# Reading an Interface: A Nanobody on a BolA-like Protein

The target is a Bola-like protein from Basidiomycota, possibly one domain of a longer chain. Proteins of this family are best known as partners of glutaredoxins in iron-sulfur cluster handling. The binder is a nanobody, a single antibody domain that reaches its target through three loops, CDR1, CDR2 and CDR3.

Target sequence: MSDSAAASGSGSITASIKHKLTSSLQPTKLEVRNDSAKHAHHAAMVAQGGGSGETHFFVEITSPAFEGKTQIARHRQINTLLSDEFDRGLHALSIRARTPAEQAKAEAAAVP

Starting nanobody: QVQLQESGGGLVQAGGSLRLSCAASGHTFSLAVMGWFRQAPGKEREFVGAIRLFDDRTSYADSVKDRFTISRDNAKNTVYLEMNNLKPEDTAVYYCAATEALLREPRPESDYNYWGQGTQVTVSS

Modelled complex:
Amino acid sequence: MSDSAAASGSGSITASIKHKLTSSLQPTKLEVRNDSAKHAHHAAMVAQGGGSGETHFFVEITSPAFEGKTQIARHRQINTLLSDEFDRGLHALSIRARTPAEQAKAEAAAVP
Amino acid sequence: QVQLQESGGGLVQAGGSLRLSCAASGHTFSLAVMGWFRQAPGKEREFVGAIRLFDDRTSYADSVKDRFTISRDNAKNTVYLEMNNLKPEDTAVYYCAATEALLREPRPESDYNYWGQGTQVTVSS
């Protein structure tokens, strides 16, 4: 992993996650958040150079492709889609994966 | 929010067996990995083993490989640690841990968000 690999440039893990999820799942909502800074003290201590800066991500994704799938099945699908990214330094991926109906329900429940 | 509760600890003779249980409650369908860690007196907490919930793939620390087995019961949201051929050096407080993140490597404890209170295992010689 390289210190210069943070969120910019060609081949970044952030860009690769966005590309693969968009092309494979055609989401109606996609947020890819780099949470590596919340874990930087561990990565920096282990890596001796401040870490890669692209190790911990949160993904929020809404897609009709998840219709009829359990959360376990959605996790399995995303793990398979991003196997190369795990090989390239993605360490931890937190996922919120919803169908459009689930997303609409969650948004309606959040309105005061 | 997820709560974890370990059970099954106790005193056992060297060469004996114990089975620990970790019951998860709350928002458990979001969990991706569950694992076991242990801490002996005066030592840092160390990884014992973990199970990836979407395919039941397990991994273990070298020191317990071939003696410990992790399994789970999906209907009860419970993970088990079966410990066989126990040795005095296995004496520790055993902690159940869980995370909602898919992990490349389950060994670092910093990747786990939820922790149980721990259960004491004492192996007498």

Numbering runs sequentially along each chain, so it does not follow an antibody scheme. The structures are computed, and each effect reported here rests on a structure prediction model's score for the interface, not on a measurement.

The site combines a helix (Gln71, His75, Arg76, Asn79), a strand (Ala92 to Ile95) and nearby Phe86, His91 and His56. It is greasy around Leu93 and Ile95, and rich in histidine at one edge. In the starting nanobody, CDR1's Phe29 rests on Gln71, and CDR2's Phe54 covers Arg76 and Asn79. CDR3 supplies the rest: Ala101, Leu102 and Leu103 along the strand, Arg104 by Phe86 and His91, and Asp111 between His56 and His91. This nanobody is the first baseline, and each round tests replacements on the baseline of the moment.

## The end of CDR3 and the tip of CDR2

Round 1. Problem: Is this binder improved by Asp111Asn, near the end of CDR3?

Solution: It appears not; predicted binding worsens greatly, and the baseline stays. Asp111 hydrogen-bonds to the target's His56 and His91, while Asn111 gets no pose the model trusts. Asn is similar in size but uncharged, so the lost negative charge beside two histidines may be the cause.

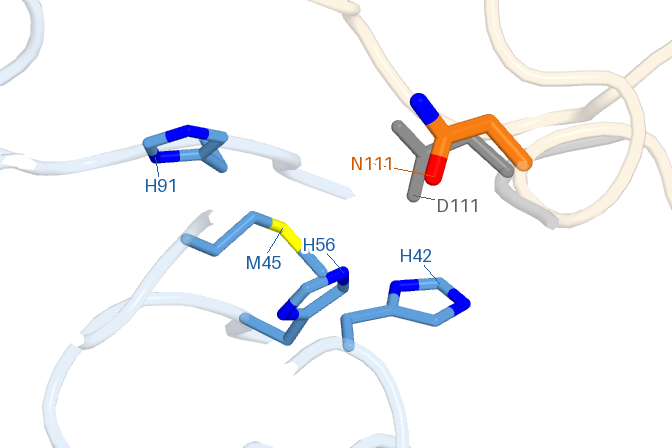
Close-up of Asp111Asn near the target's His42, Met45, His56 and His91, with the old side chain gray, the new one orange and the target's residues blue. Dashes in these pictures mark polar contacts in a single prediction; the text counts only contacts that most of the models share.

Round 2. Problem: Is the interaction with the target likely to be reinforced by Phe54Met/Glu100Asp/Asp111Arg, one replacement in CDR2 and two in CDR3?

Solution: No, it is likely undermined, and by a wide margin; the baseline stays. Phe54 covers the target's Arg76 and Asn79 and its backbone bonds to Arg76, Glu100 only grazes Leu93 and Ser94, and Asp111 holds the two histidines. None of the three new residues is placed reliably. Arg111 may repel the histidines if they are charged, but the trio cannot be untangled here.

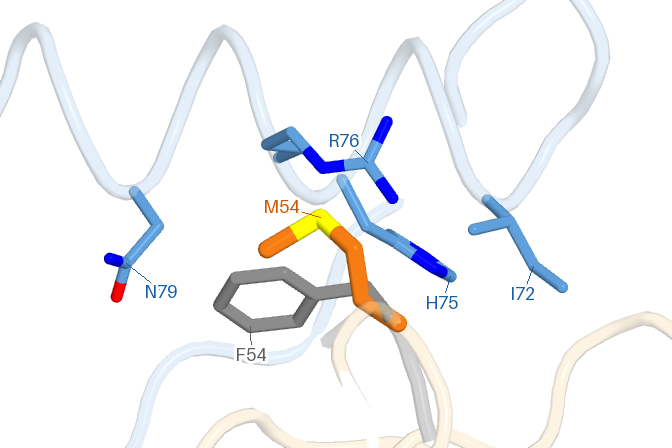
Close-up of Phe54Met, laid onto the earlier design's pose, with the target's Ile72, His75, Arg76 and Asn79.

Round 3. Problem: Tell me whether the Phe54Val/Leu102Gln/Arg104Lys variant, changed in CDR2 and mid-CDR3, gains or loses affinity for the target.

Solution: It loses a great deal of predicted affinity, and the baseline stays. Leu102 sits against the target's His75, Asn79, Leu93 and Ile95, Arg104's side chain bonds to the backbone of Phe86, and Phe54 covers Arg76 and Asn79. The variant's own contacts are too uncertain to read. Polar Gln probably suits the greasy spot under Leu102 poorly, though no single replacement can be blamed.

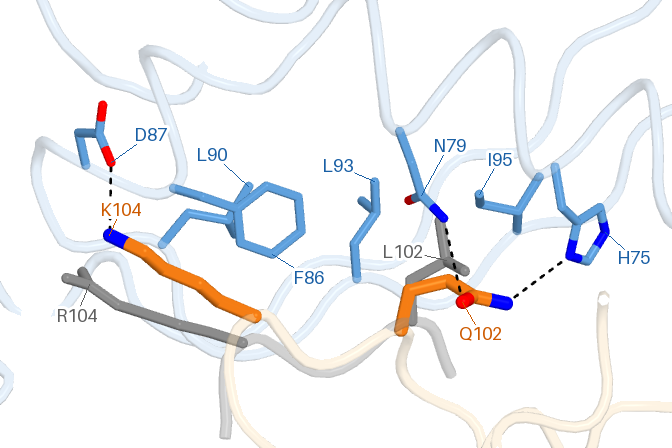
Close-up of Leu102Gln and Arg104Lys with the target's His75, Asn79, Phe86, Asp87, Leu90, Leu93 and Ile95.

## CDR1 and its neighbors

Round 4. Problem: Assuming the Ser30Phe variant, changed in CDR1, were built, would it beat the baseline at binding the target?

Solution: Most likely, yes; the prediction is plainly better, and Phe30 joins the baseline. Ser30 does little more than brush the target's His75, whereas Phe30 lies against Gln71 and Arg96. The larger aromatic side chain probably helps by covering surface that Ser is too small to reach.

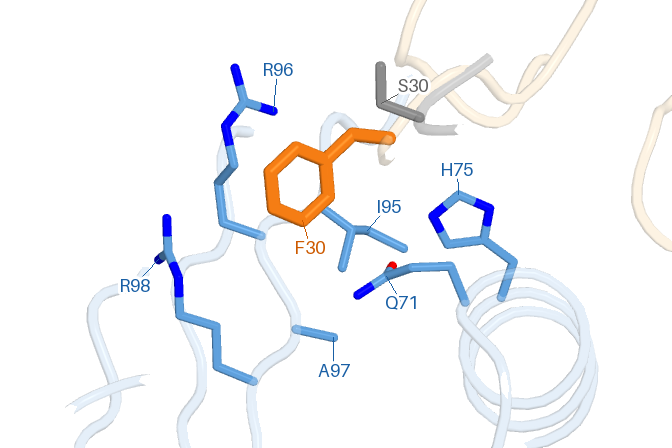
Close-up of Ser30Phe with the target's Gln71, His75, Ile95, Arg96, Ala97 and Arg98.

Round 5. Problem: True or false: relative to the baseline, Ala101Asn, in CDR3, would favor binding to the target.

Solution: False; it is predicted to disfavor binding strongly, and the baseline stays. Ala101 nestles against the target's Ser94, and the model finds no dependable position for Asn101. Asn is bulkier and more polar than Ala, so it may not fit this close spot.

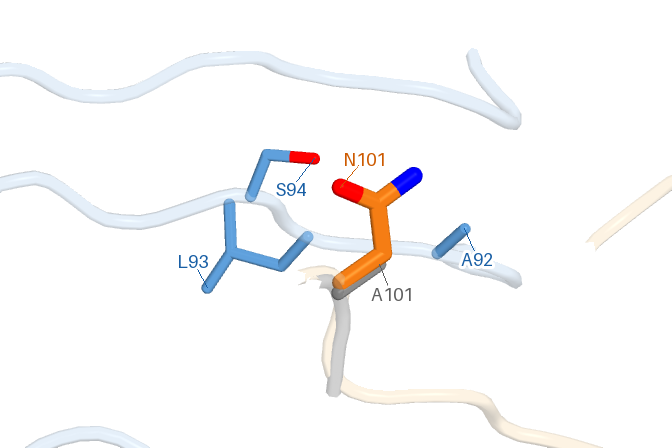
Close-up of Ala101Asn, laid onto the earlier design's pose, with the target's Ala92, Leu93 and Ser94.

Round 6. Problem: Is this binder improved by Leu53Glu, in CDR2?

Solution: It appears not; the prediction hardly moves, and the baseline stays. Leu53 has only a marginal touch on the target's Ile72, and Glu53 makes fuller contact with it. A charged side chain against a greasy one is a poor match, which may be why the extra contact earns nothing.

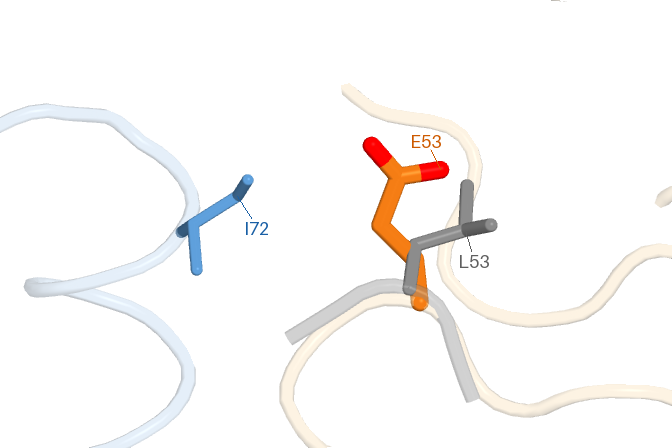
Close-up of Leu53Glu with the target's Ile72.

## Leu102 and the CDR1 loop

Round 7. Problem: Is the interaction with the target likely to be reinforced by Phe30Ser/Leu102Phe/Pro108Leu, which spans CDR1 and CDR3?

Solution: No, it is likely undermined, again by a wide margin; the baseline stays. Phe30 covers the target's Gln71 and Arg96, Leu102 fills the space by His75, Asn79, Leu93 and Ile95, and Pro108 skims His42 and His91. The variant has no reliable pose. Ser30 is probably too small to replace Phe30's contacts, but the three effects remain mixed.

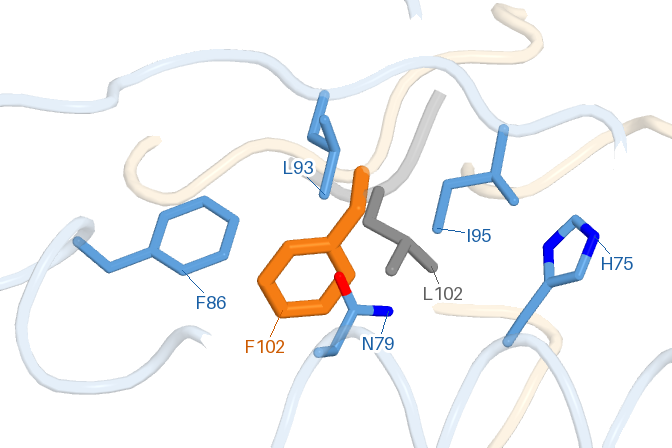
Close-up of Leu102Phe, from the triple variant, with the target's His75, Asn79, Phe86, Leu93 and Ile95.

Round 8. Problem: Tell me whether the Leu102Phe variant, now with that CDR3 replacement alone, gains or loses affinity for the target.

Solution: It loses much of its predicted affinity, so this replacement is harmful by itself, and the baseline stays. Leu102 touches the target's His75, Asn79, Leu93 and Ile95, and pairs backbone to backbone with Leu93. Phe102 cannot be placed with confidence. Both residues are greasy, so Phe's greater bulk is the likelier problem.

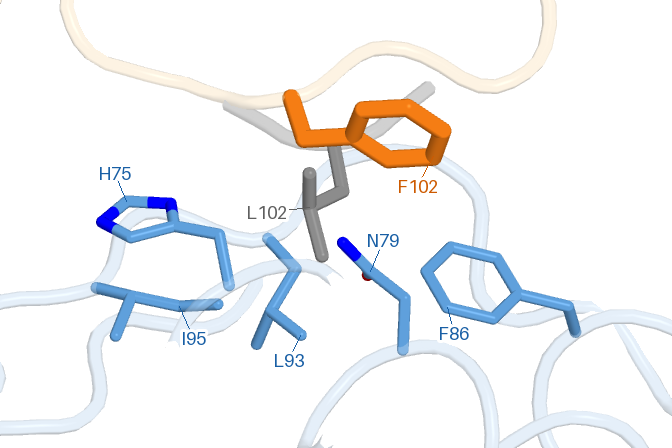
Close-up of Leu102Phe alone, with the target's His75, Asn79, Phe86, Leu93 and Ile95.

Round 9. Problem: Assuming the Phe29Tyr variant, changed in CDR1, were built, would it beat the baseline at binding the target?

Solution: Probably not; it is predicted to fall far short, and the baseline stays. Phe29 rests on the target's Gln71, and Tyr29 has no settled pose. The two side chains differ by a single hydroxyl, and the contacts do not explain so large a drop.

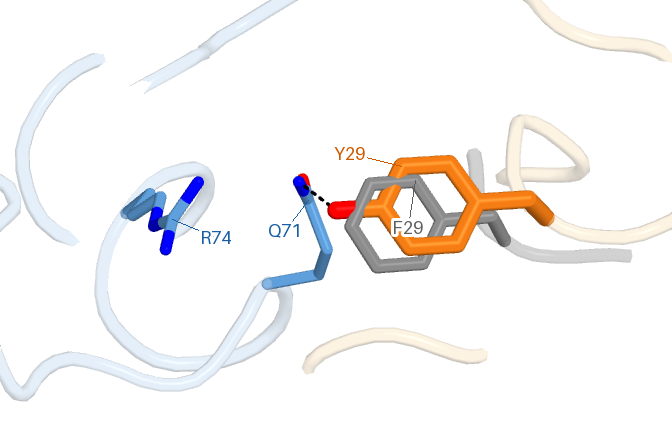
Close-up of Phe29Tyr with the target's Gln71 and Arg74.

## CDR2 over the helix

Round 10. Problem: True or false: relative to the baseline, Ala32Asp/Phe54Met/Leu103Phe, with one replacement in each CDR, would favor binding to the target.

Solution: False; it is predicted to disfavor binding strongly, and the baseline stays. Phe54 now spans the target's Ile72, His75, Arg76 and Asn79, Leu103 sits on Ala92, and Ala32 just reaches His75. The new contacts cannot be trusted. Losing the aromatic ring at 54 may hurt, but nothing separates it from the other two changes.

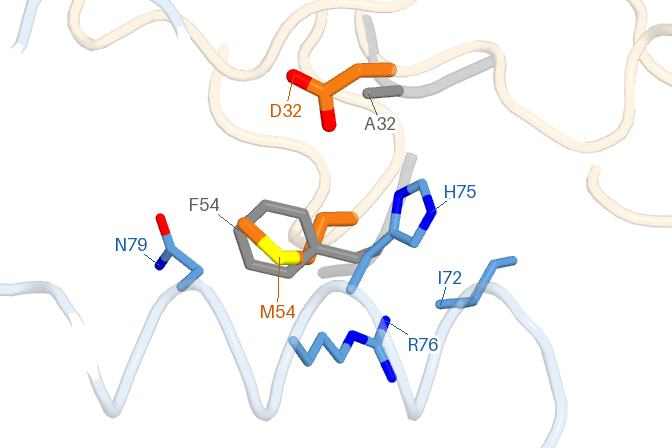
Close-up of Phe54Met and Ala32Asp with the target's Ile72, His75, Arg76 and Asn79.

Round 11. Problem: Is this binder improved by Asp55Ser, next to Phe54 in CDR2?

Solution: It appears not; predicted binding worsens greatly, and the baseline stays. Asp55 makes only slight contact with the target's Arg76, and Ser55 has no convincing pose. Removing a negative charge near a positive Arg could cost something, though so slight a contact hardly accounts for the size of the loss.

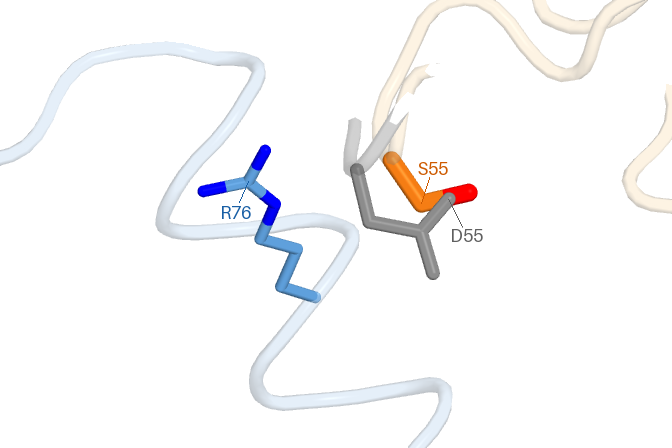
Close-up of Asp55Ser with the target's Arg76.

Round 12. Problem: Is the interaction with the target likely to be reinforced by Phe54Tyr, in CDR2?

Solution: Yes, it is likely reinforced, by a plain margin, and Tyr54 joins the baseline. Tyr54 keeps Phe54's contacts with the target's His75, Arg76 and Asn79 and the backbone bond to Arg76, giving up only Ile72. Its ring retains the coverage, and its polar hydroxyl may suit these polar neighbors better.

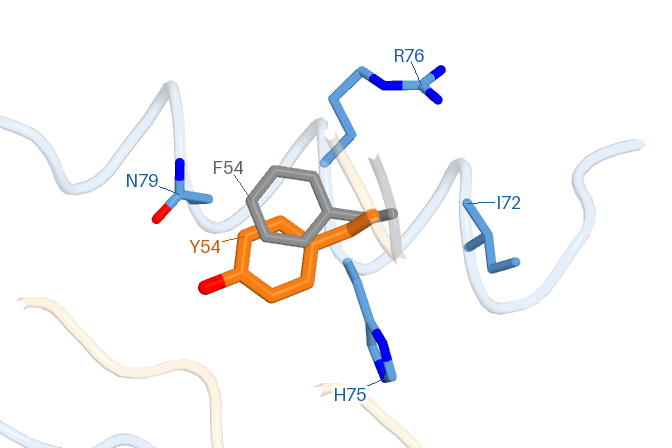
Close-up of Phe54Tyr with the target's Ile72, His75, Arg76 and Asn79.

## The histidine edge

Round 13. Problem: Tell me whether the Pro108Leu variant, changed in CDR3, gains or loses affinity for the target.

Solution: Neither; predicted affinity is about the same, and the baseline stays. Pro108 barely meets the target's His91, while Leu108 lies against both Ala44 and His91. The added contact brings no predicted benefit, and the contacts do not say why.

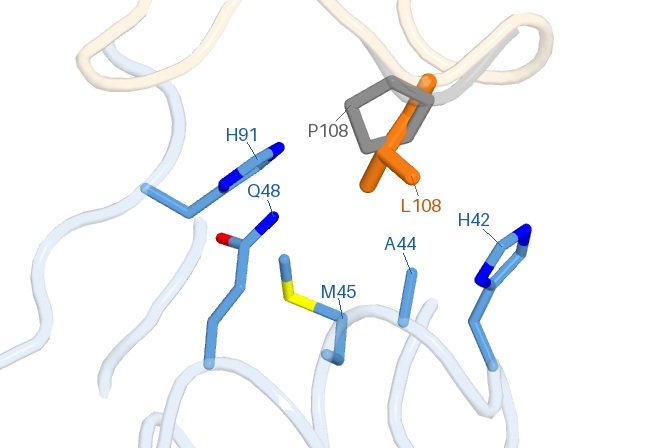
Close-up of Pro108Leu with the target's His42, Ala44, Met45, Gln48 and His91.

Round 14. Problem: Assuming the Asp111Arg variant, changed late in CDR3, were built, would it beat the baseline at binding the target?

Solution: Probably not; it is predicted to fall far short, and the baseline stays. Arg111 still bonds to the target's His91 and lies against it, but the bond to His56 is gone. Nearby, Ala101 gains contact with Ala92. Swapping a negative charge for a positive one beside histidines is the likely fault.

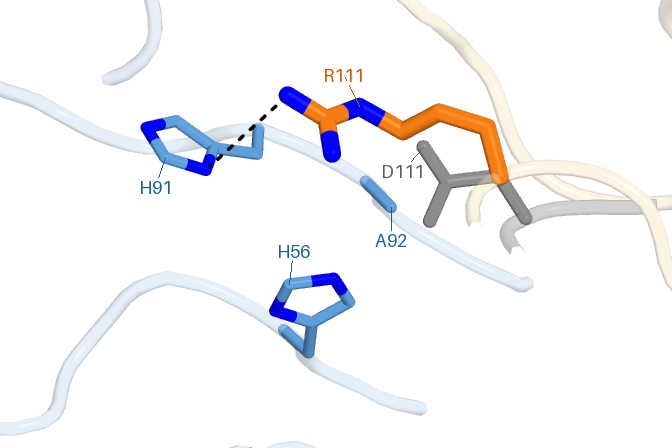
Close-up of Asp111Arg with the target's His56, His91 and Ala92.

Round 15. Problem: True or false: relative to the baseline, Phe30Trp/Pro108Ser/Asp111Leu, in CDR1 and CDR3, would favor binding to the target.

Solution: False; binding is predicted to be nearly unaffected, and the baseline stays. Trp30 keeps the target's Gln71 and Arg96 and adds Arg98, Ser108 has no steady contact, and Leu111 rests on His91 without Asp111's hydrogen bonds. Trp's larger ring may offset the loss at 111, but the trio does not prove it.

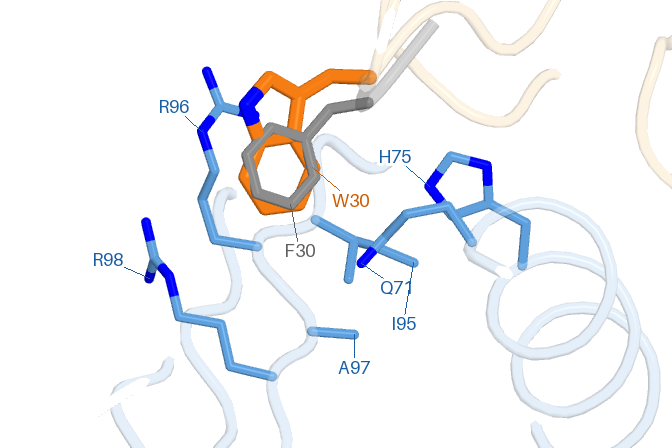
Close-up of Phe30Trp with the target's Gln71, His75, Ile95, Arg96, Ala97 and Arg98.

## CDR1 and CDR3 together

Round 16. Problem: Is this binder improved by Phe30Val/Ala101Leu/Leu102Trp, in CDR1 and CDR3?

Solution: It appears not; predicted binding worsens greatly, and the baseline stays. The baseline's Phe30 covers the target's Gln71 and Arg96, Ala101 meets Ser94, and Leu102 fits among His75, Asn79, Leu93 and Ile95. The variant yields no clear pose. Extra bulk at 101 and 102 may crowd the strand, though the shares are unknown.

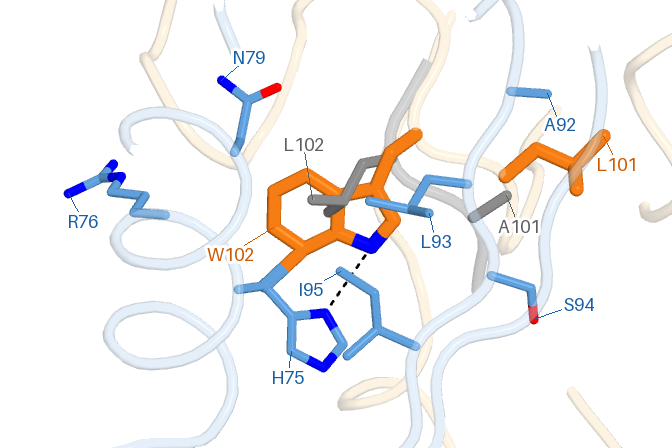
Close-up of Leu102Trp and Ala101Leu with the target's His75, Arg76, Asn79, Ala92, Leu93, Ser94 and Ile95.

Round 17. Problem: Is the interaction with the target likely to be reinforced by Asp111Gln, in CDR3?

Solution: No, it is likely undermined, by a wide margin, and the baseline stays. Gln111 keeps a hydrogen bond to the target's His56 but loses the one to His91. Gln is also longer than Asp and uncharged, and either difference could contribute.

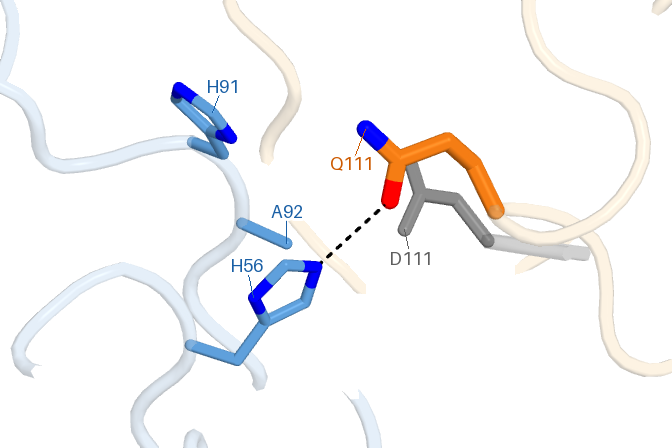
Close-up of Asp111Gln with the target's His56, His91 and Ala92.

Round 18. Problem: Tell me whether the Phe29Glu/Arg104His/Pro106Leu variant, changed in CDR1 and CDR3, gains or loses affinity for the target.

Solution: It gains predicted affinity, by a plain margin, and all three replacements join the baseline. Glu29 scarcely meets the target's Gln71. His104 keeps contact with Phe86 and His91 and the backbone pairing with His91, but drops Arg104's side-chain bond to Phe86. Position 106 has no steady contact before or after. The contacts therefore do not explain the gain, and no one replacement can claim it.

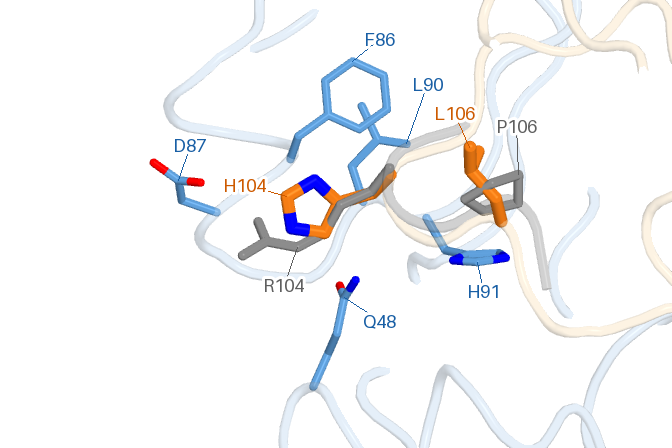
Close-up of Arg104His and Pro106Leu with the target's Gln48, Phe86, Asp87, Leu90 and His91.

## The whole interface

The round 18 variant is the best design overall, with a large predicted improvement over the starting nanobody. It carries Phe29Glu, Ser30Phe, Phe54Tyr, Arg104His and Pro106Leu.

Best design: QVQLQESGGGLVQAGGSLRLSCAASGHTEFLAVMGWFRQAPGKEREFVGAIRLYDDRTSYADSVKDRFTISRDNAKNTVYLEMNNLKPEDTAVYYCAATEALLHELRPESDYNYWGQGTQVTVSS

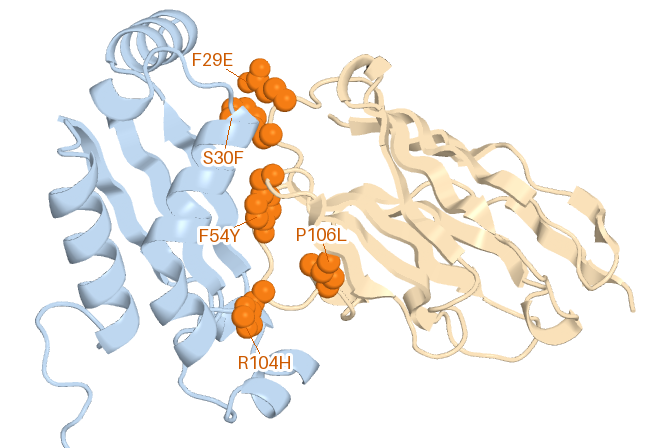
The whole complex, with the target pale blue, the binder pale orange and the side chains that differ from the start shown as orange spheres.

## What this target wants from a binder

The predictions favor a greasy, medium-sized residue at binder position 102, against the target's His75, Asn79, Leu93 and Ile95. Leu fits; Phe fails alone, and Gln and Trp appear only in failing groups. Position 101 favors small Ala: Asn fails alone, and Leu fails in company.

Aromatic residues suit the helix side. Phe beats Ser at 30, by Gln71 and Arg96, and Tyr beats Phe at 54, by His75, Arg76 and Asn79.

At 111, Asp is the safest choice beside His56 and His91. Asn, Gln and Arg each fail alone, although Leu holds level alongside Trp30 and Ser108. Asp55 is also worth keeping. In the best design, Glu100 forms a salt bridge with the target's Arg96, another reason to favor acids near this basic surface.

Positions 53 and 108 look tolerant. Position 29 stays open: Tyr fails alone, yet Glu belongs to a trio that improves. His104 comes from that same trio, so its own value is unproven. Above all, the predictions advise against bulk at 101 or 102 and against giving up the acid at 111 without good reason.